# An antibody against a Lingula IAP repeat protein

The antibody Fv studied here covers a surface of helices and adjoining loops on baculoviral IAP repeat-containing protein 7-B-like, from Lingula unguis. All structures and outcomes come from a prediction model, and real binding may differ.

Target sequence: MRVEDFAVDALFAGPAYPQFTDICNRRATFGTWPLFLPELPDKLQAAGFFYTGFCDYVTCFYCGGQLRNWEDEGGSLTNVAWLEHARWVPRCPFLIAEKGQQFIDMVQSIYPPK

Starting antibody: VH: QVQLVQSGAEVKKPGASVKVSCKASGYTFTHYDISWVRQAPGQGLEWMGVIDSGGGTNYAQKLQGRVTMTTDTSTSTAYMELRSLRSDDTAVYYCARDNFIPLDVWGQGTTVTVSS VL: DIQMTQSPSSLSASVGDRVTITCRASEDVRKLLSWYQQKPGKAPKLLIYAIDRLQTGVPSRFSGSGSGTDFTLTISSLQPEDFATYYCQQNFNRVTFGQGTKLEIK

Computed backbone of the complex, before any changes:
Amino acid sequence: MRVEDFAVDALFAGPAYPQFTDICNRRATFGTWPLFLPELPDKLQAAGFFYTGFCDYVTCFYCGGQLRNWEDEGGSLTNVAWLEHARWVPRCPFLIAEKGQQFIDMVQSIYPPK
Amino acid sequence: QVQLVQSGAEVKKPGASVKVSCKASGYTFTHYDISWVRQAPGQGLEWMGVIDSGGGTNYAQKLQGRVTMTTDTSTSTAYMELRSLRSDDTAVYYCARDNFIPLDVWGQGTTVTVSS
Amino acid sequence: DIQMTQSPSSLSASVGDRVTITCRASEDVRKLLSWYQQKPGKAPKLLIYAIDRLQTGVPSRFSGSGSGTDFTLTISSLQPEDFATYYCQQNFNRVTFGQGTKLEIK
């Protein structure tokens, strides 16, 4: 049997950007956010993202994942940022802790990345 | 056991407001959103909006400006307030757990009657 | 807003019949299509989500199919407890229900 203990290999050492653990510090980065998507900053910061200051690029404070090309919010989800976080970085420890594995599995099943 | 328990029936006059509560148990409250759906007598289902655990909301366009949804995560409770009530707001109001796709668990419903 | 149109609005059928109910969306809803059953005086019950996935506890005589804008709920052998109103629902852009299909005993 090829069994390795993946718990150590899957562990993040902690947040990639510890200064942005506090949501208020993330909120402060959106001052120059593009006006064409004015409702996204509240959703982005709640989902762990801070604004990089370039186009619509945001980065998760924990996993360091960078997402861009944000569009209008579709579906019944209040927070498309959680959907895209789960779609592109399903193993992020912050995402797992805040949304749970069942949400992530559902997103991966419906909207797998390519 | 996953359960949503709503507050009791309400009788209101036109122009008043109503606030319905929905207490969740049996699951991690912050992992799901809460949608509100109403059904007028003899009619179909009408979605009113959804709220996430962070307070983000998305309201049906028809109700924008008259509805406010909130949560209290410390008590695992969602609230829906509808203002400036009219007789055509008479309905059964449901809360339902929203996990991206399905409304998989529903409350028992709260009858709100608006009459003069 | 995305409109969901069900057909028929009502139908009568006998126990043991195969029943189909259709639902059409005014635009592509991807896989975000669900079916609910509602009996009088009760909250709706989720039957099927993501077009064809059966919710836990729902009998296998229920099935869903379709894609994009055209969807079908099928009951392969109607049982007495299946007489109810059925709703389709999209949640691709906000949430919209179909107007309902009332299934009655013939």

Numbering is sequential along each chain and follows no antibody scheme. Each design is built from, and compared with, the best so far, called the reference.

## The helical face and its borders

Design 1. Heavy-chain Phe100, in CDR-H3, rests against target Leu83, Phe103, Met106, Val107, Ile110 and Tyr111. What does F100W do?

Prediction: The design is less likely to bind, by the model, and is set aside. Trp100 loses target Phe103 and Met106, the pose shifts, and light-chain Arg94 loses its backbone hydrogen bond to target Gly75. The larger ring probably fits this patch poorly.

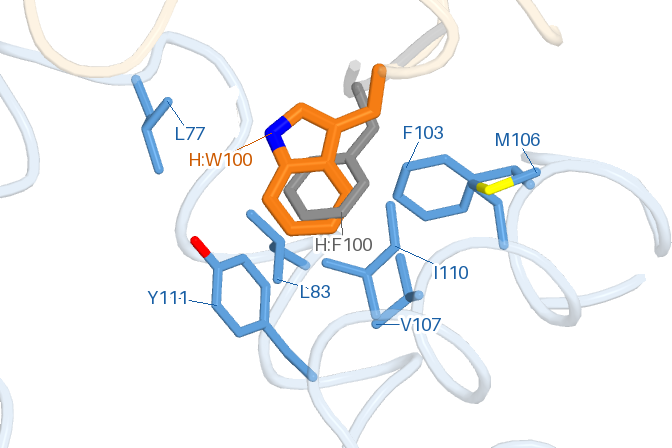
Heavy-chain F100W near target Leu83, Phe103 and Tyr111, with the old side chain gray, the new one orange and target residues blue. These views use one predicted model apiece and draw its polar contacts as dashes; some don't hold up in repeat predictions, and the text doesn't count them.

Design 2. Heavy-chain Asn58 grazes target Gly75 and Leu77, while heavy-chain Phe100 occupies the hydrophobic patch. Light-chain Arg30 skims target Tyr111, and light-chain Arg94 bonds to target Gly75. What follows from heavy-chain N58D and F100E with light-chain R30D and R94L?

Prediction: Predicted affinity increases, and this becomes the reference. In a shifted pose, heavy-chain Asp58 and Glu100 form salt bridges with target Lys43 and Lys99, respectively, and the glutamate also meets target Asn79, Trp82 and Phe103. Light-chain Asp30 hydrogen-bonds to target Tyr111, and the light-chain Leu94 backbone to target Thr78. Charge pairing plausibly helps, though no change is isolated.

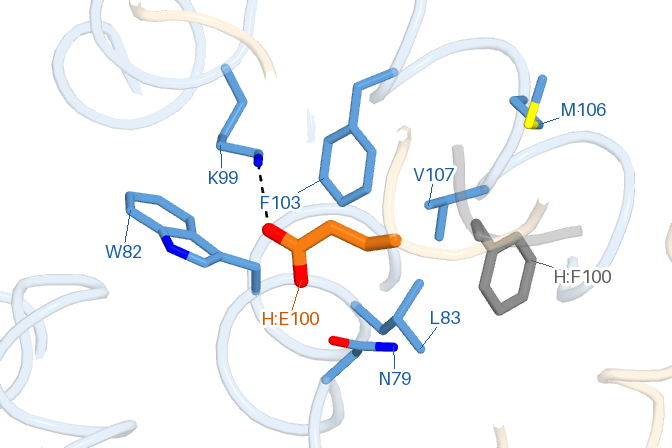
Heavy-chain F100E with target Asn79, Trp82, Lys99 and Phe103.

Design 3. Heavy-chain Asp58 pairs with target Lys43. In the light chain, Asp28 has no steady partner, Ala50 touches target Ile110, and Arg53 hydrogen-bonds to target Ser109. How does heavy-chain D58K fare with light-chain D28G, A50V and R53I?

Prediction: It is predicted to bind far worse, so the reference stays. The model cannot place the antibody reliably, leaving its contacts unknown. Repulsion from target Lys43 and lost bonding to Ser109 are possible causes.

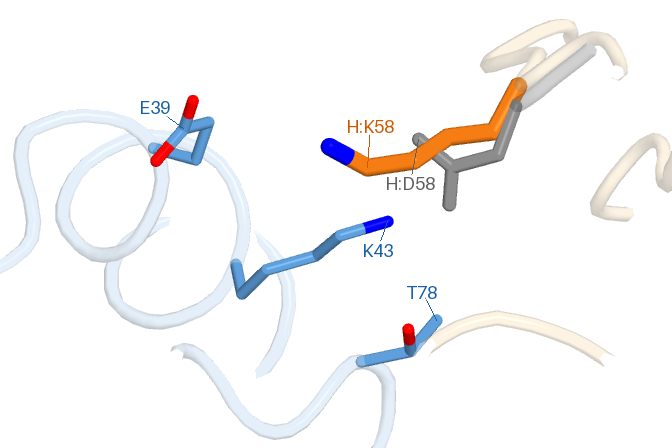
Heavy-chain D58K, laid onto the earlier design's pose, near target Glu39, Lys43 and Thr78.

## Around target Lys99 and Asn79

Design 4. Heavy-chain His31 lies against target Lys99 and Gly100, hydrogen-bonding to the target's Ala97 backbone and, through its own backbone, to Lys99. What is the effect of H31S?

Prediction: Predicted affinity decreases sharply, and histidine stays. Ser31 bonds to target Glu98 and Lys99 but loses Ala97. The pose shifts, breaking hydrogen bonds from heavy-chain Tyr32 to target Gln102 and from light-chain Lys31 to target Ile110. Serine may be too small to seat this edge as the ring does.

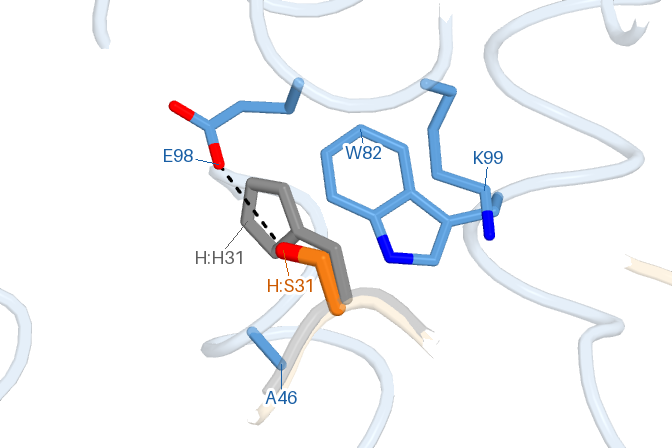
Heavy-chain H31S, with the old binder laid onto the new pose, near target Trp82, Glu98 and Lys99.

Design 5. Heavy-chain Glu100 pairs with target Lys99 and contacts Asn79, Trp82 and Phe103. Does shortening it through E100D matter?

Prediction: Predicted affinity is about the same, and the reference keeps glutamate. Asp100 gives up target Trp82 but retains the salt bridge and the other partners, so either length appears sufficient.

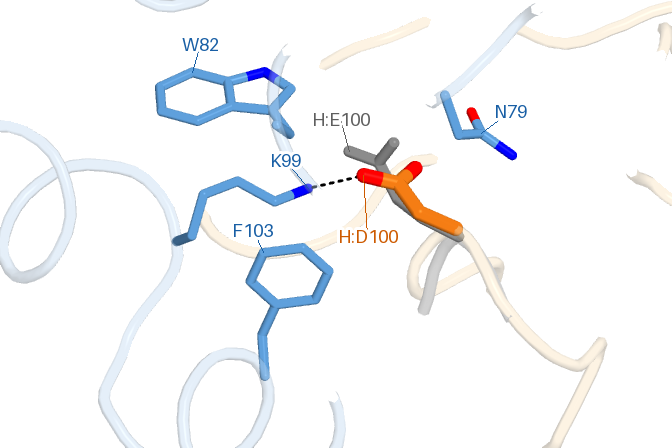
Heavy-chain E100D among target Asn79, Trp82, Lys99 and Phe103.

Design 6. Light-chain Asn91, in CDR-L3, only brushes target Leu77 and Asn79. What happens with N91H?

Prediction: The change is predicted to improve binding and is carried forward. His91 hydrogen-bonds to target Asn79 through its own backbone, so the ring may act indirectly, by positioning the loop.

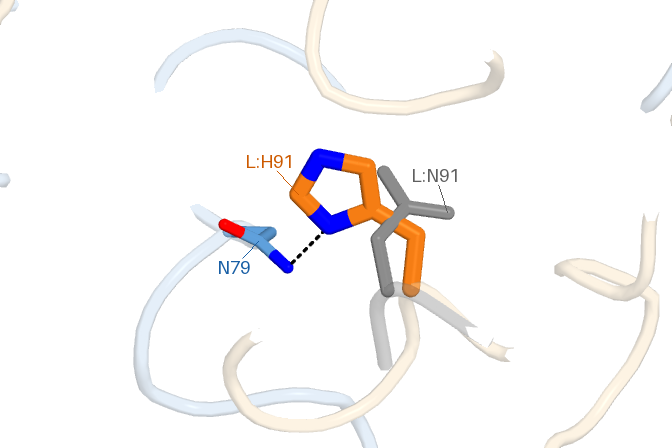
Light-chain N91H beside target Asn79.

## Along the helix bearing target Met106

Design 7. Heavy-chain Pro102, in CDR-H3, makes only glancing contact with target Met106. How does P102K compare?

Prediction: This design is predicted to bind better and becomes the reference. Lys102 lies against target Met106, although light-chain Tyr49 loses contact with target Ile110. Lysine's long hydrocarbon stem may suit methionine, and removing proline may also relax the loop.

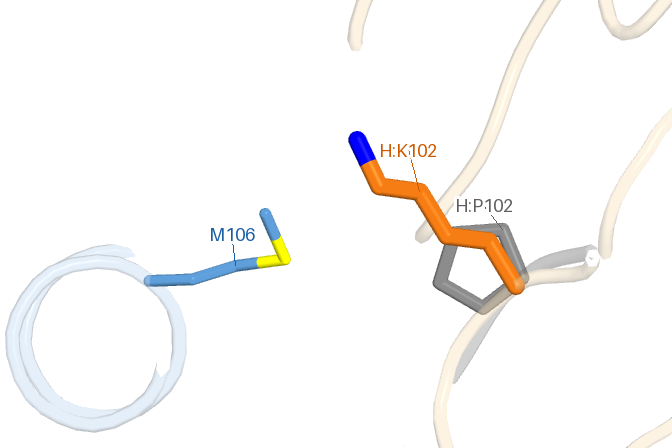
Heavy-chain P102K beside target Met106.

Design 8. In the heavy chain, His31 bonds to target Ala97, Gly54 has no steady partner, and Ile101 touches target Leu83, Met106 and Ile110. Light-chain Arg53 engages target Ser109 and Ile110. What comes of heavy-chain H31T, G54S and I101F with light-chain R53S?

Prediction: The combination is far less likely to bind, by the model, and is dropped. Heavy-chain Phe101 spreads along the helix from target Phe103 to Tyr111, but heavy-chain Thr31 loses the Ala97 bond, and neither new serine holds the target. The salt bridge to target Lys43 also disappears. Lost polar contacts may outweigh the added packing, though the changes cannot be separated.

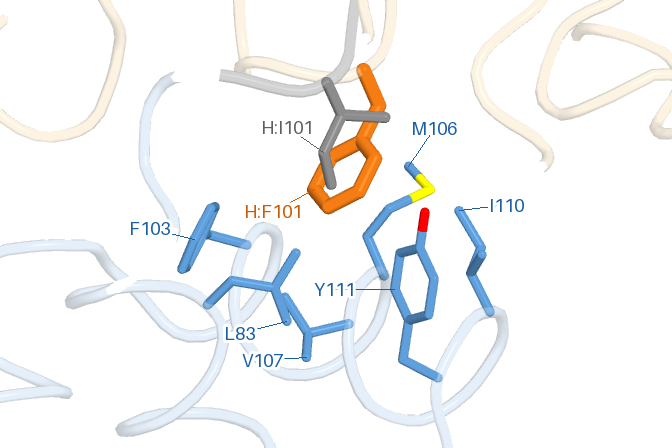
Heavy-chain I101F with target Phe103, Met106, Val107, Ile110 and Tyr111.

Design 9. Heavy-chain His31 meets target Ala97, Lys99 and Gly100, and heavy-chain Glu100 meets target Trp82 and Lys99. Light-chain Lys31 and Arg53 hydrogen-bond to target Ile110 and Ser109, respectively. What about heavy-chain H31Y and E100Y with light-chain K31M and R53H?

Prediction: It is predicted to bind about as well, and the reference stands. Heavy-chain Tyr31 covers target Glu98 to Gly100, while heavy-chain Tyr100 hydrogen-bonds to target Lys99 and nestles among Asn79, Trp82, Leu83 and Phe103. Light-chain Met31 touches target Ile110 without the hydrogen bond, and light-chain His53 still bonds to target Ser109. Bonds to target Gln102 and Ser76 vanish, so gains and losses may cancel.

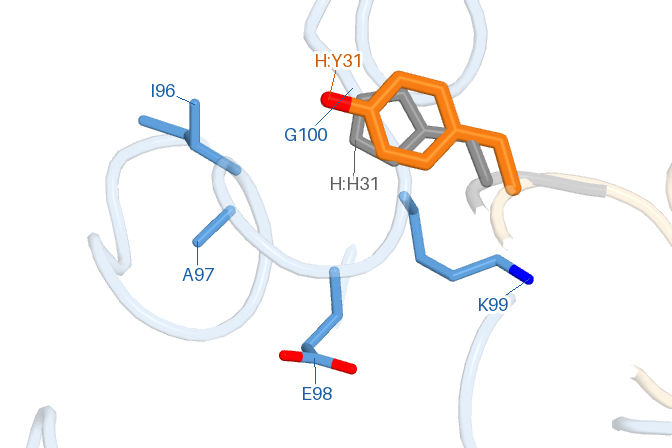
Heavy-chain H31Y beside target Ile96 through Gly100.

## The target's Ser76 loop and Ala97 edge

Design 10. Light-chain Asn93 hydrogen-bonds to target Ser76 and Thr78. What does the longer amide of N93Q do?

Prediction: Predicted affinity hardly moves, and the change is not kept. Gln93 loses those bonds and merely skims target Gly75 and Ser76. Such bonds may add little because water can replace them.

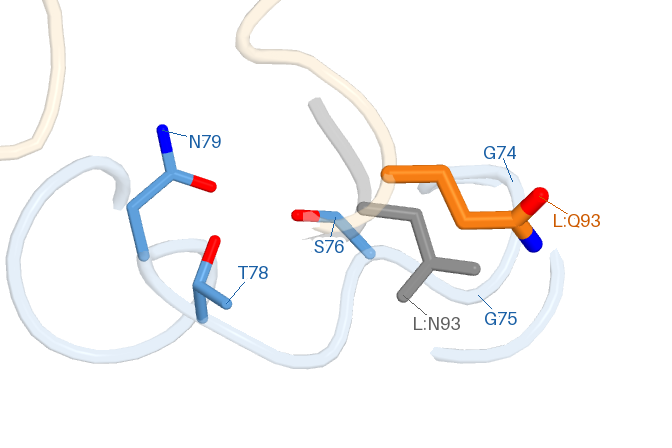
Light-chain N93Q near target Gly75, Ser76 and Thr78.

Design 11. Heavy-chain Thr30 just reaches target Glu98. How does T30S fare?

Prediction: The design is about as likely to bind, by the model, and threonine stays. Ser30 is similarly peripheral, suggesting that the methyl group matters little. Elsewhere, light-chain Asn93 loses its bond to target Ser76.

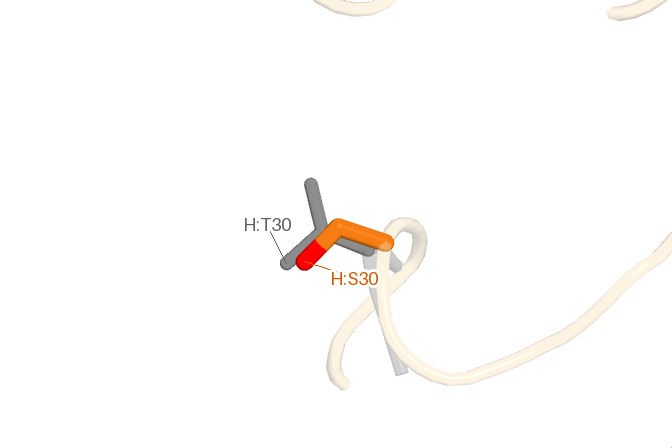
Heavy-chain T30S, with no target residue close enough to be drawn.

Design 12. What if light-chain N93A removes the amide at the position that bonds to target Ser76 and Thr78?

Prediction: Predicted binding is essentially unchanged, and the reference remains. Ala93 only grazes target Ser76, Thr78 and Asn79. Like glutamine, it suggests that these hydrogen bonds are dispensable.

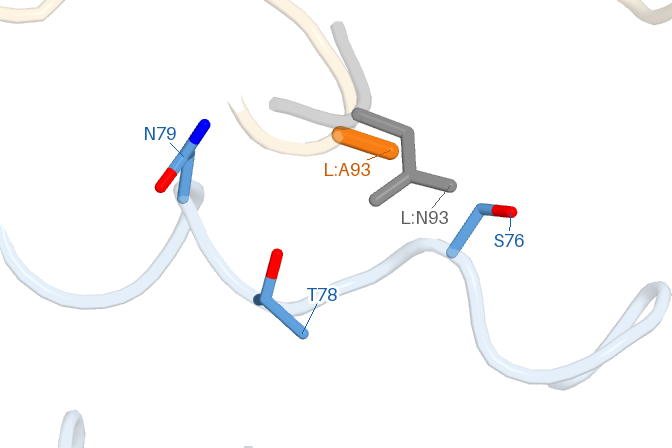
Light-chain N93A near target Ser76, Thr78 and Asn79.

Design 13. Heavy-chain His31 bonds to target Ala97, and heavy-chain Asp58 pairs with target Lys43. Light-chain Phe92 rests on target Gly74, while light-chain Leu94 brushes target Thr78 and Asn79. What results from heavy-chain H31T and D58N with light-chain F92L and L94G?

Prediction: Together they are predicted to impair binding, and none is kept. Heavy-chain Thr31 retains only target Lys99, and heavy-chain Asn58 trades the salt bridge for contact with target Thr78. The new light-chain residues scarcely reach the target, and heavy-chain Tyr32 loses its bond to target Gln102. The polar losses are plausible causes, but no single change can be blamed.

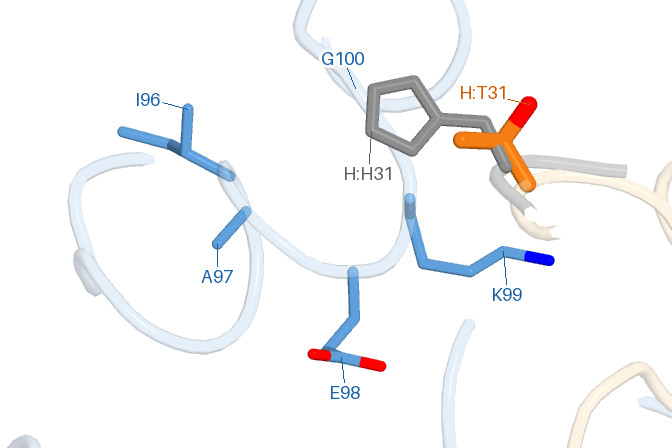
Heavy-chain H31T near target Ala97, Lys99 and Gly100.

Design 14. Heavy-chain His31 bonds to the target's Ala97 backbone and leans on Lys99 and Gly100. What happens when H31D puts an acid there?

Prediction: The design is predicted to bind worse, so histidine remains. Asp31 makes only faint contacts and no salt bridge with target Lys99. Aspartate probably lacks both the ring's packing surface and a donor for the backbone carbonyl.

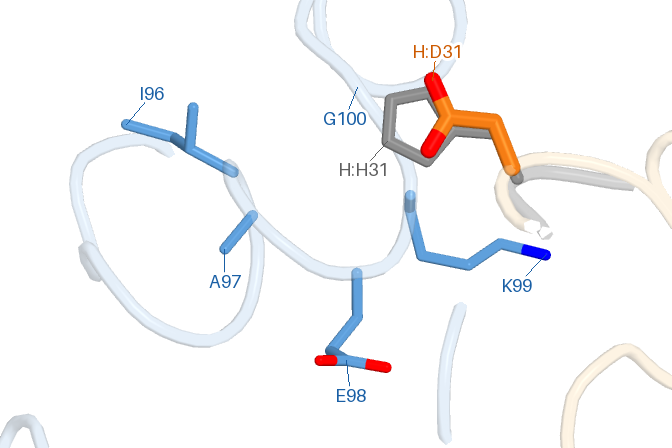
Heavy-chain H31D near target Ala97, Glu98 and Lys99.

Design 15. Light-chain Phe92 lies against target Gly74. Does adding a hydroxyl through F92Y matter?

Prediction: Predicted affinity stays about level, and phenylalanine is retained. Tyr92 leaves target Gly74 and lightly brushes Glu73, Ser76 and Asn79, suggesting that the glycine contact contributes little.

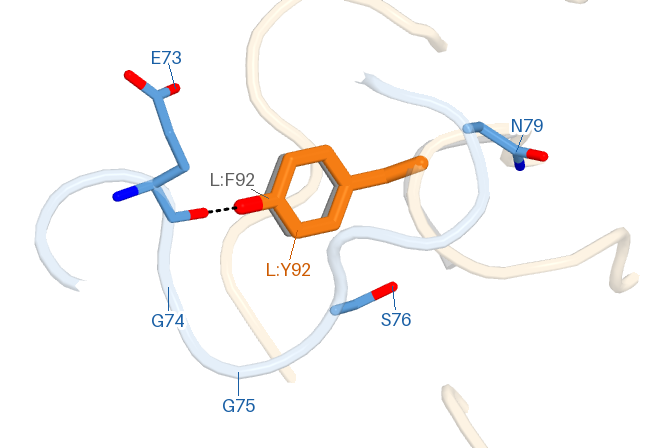
Light-chain F92Y near target Glu73, Gly74, Ser76 and Asn79.

## The whole interface

Design 7 is the best overall. It carries heavy-chain N58D, F100E and P102K with light-chain R30D, N91H and R94L. It is predicted to bind far better than the start, with a confidently modelled interface.

Final antibody: VH: QVQLVQSGAEVKKPGASVKVSCKASGYTFTHYDISWVRQAPGQGLEWMGVIDSGGGTDYAQKLQGRVTMTTDTSTSTAYMELRSLRSDDTAVYYCARDNEIKLDVWGQGTTVTVSS VL: DIQMTQSPSSLSASVGDRVTITCRASEDVDKLLSWYQQKPGKAPKLLIYAIDRLQTGVPSRFSGSGSGTDFTLTISSLQPEDFATYYCQQHFNLVTFGQGTKLEIK

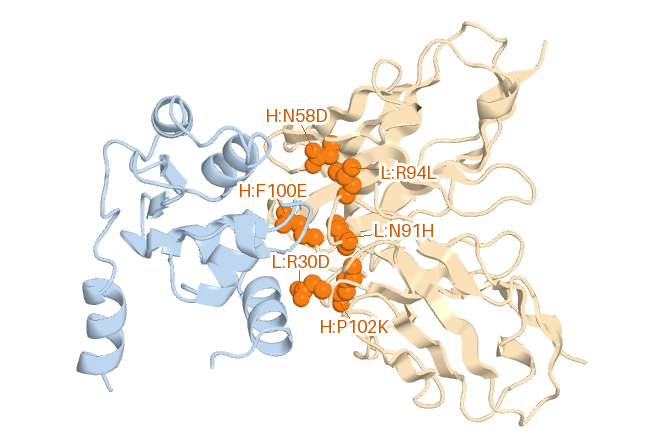
The final complex, with the target pale blue, the binder pale orange and side chains that differ from the start as orange spheres.

The predictions favor polar partners for the target's lysines: an acid at heavy-chain 58 for Lys43, and glutamate or aspartate at heavy-chain 100 for Lys99. The acids first appear together among other changes, so their separate worth is uncertain. Tyrosine at heavy-chain 100 also bonds to the lysine and is tolerated in one combination.

Along the helix, they favor aliphatic contact from heavy-chain Ile101 and Lys102 around target Met106, bordered by hydrogen bonds from light-chain Asp30, Lys31 and Arg53 to target Tyr111, Ile110 and Ser109. A ring appears to suit heavy-chain 31, where histidine bonds to target Ala97. Light-chain His91, beside target Asn79, and heavy-chain Lys102 each improve predicted binding as single changes, while heavy-chain 30 and light-chain 92 and 93 tolerate the single changes tried.

The predictions argue against serine or aspartate at heavy-chain 31 and, in the starting antibody, tryptophan at heavy-chain 100. With less certainty, since the evidence comes from combined changes, they also discourage threonine at heavy-chain 31, removing the acid at heavy-chain 58, and leaving target Ser109 without a hydrogen-bond partner at light-chain 53.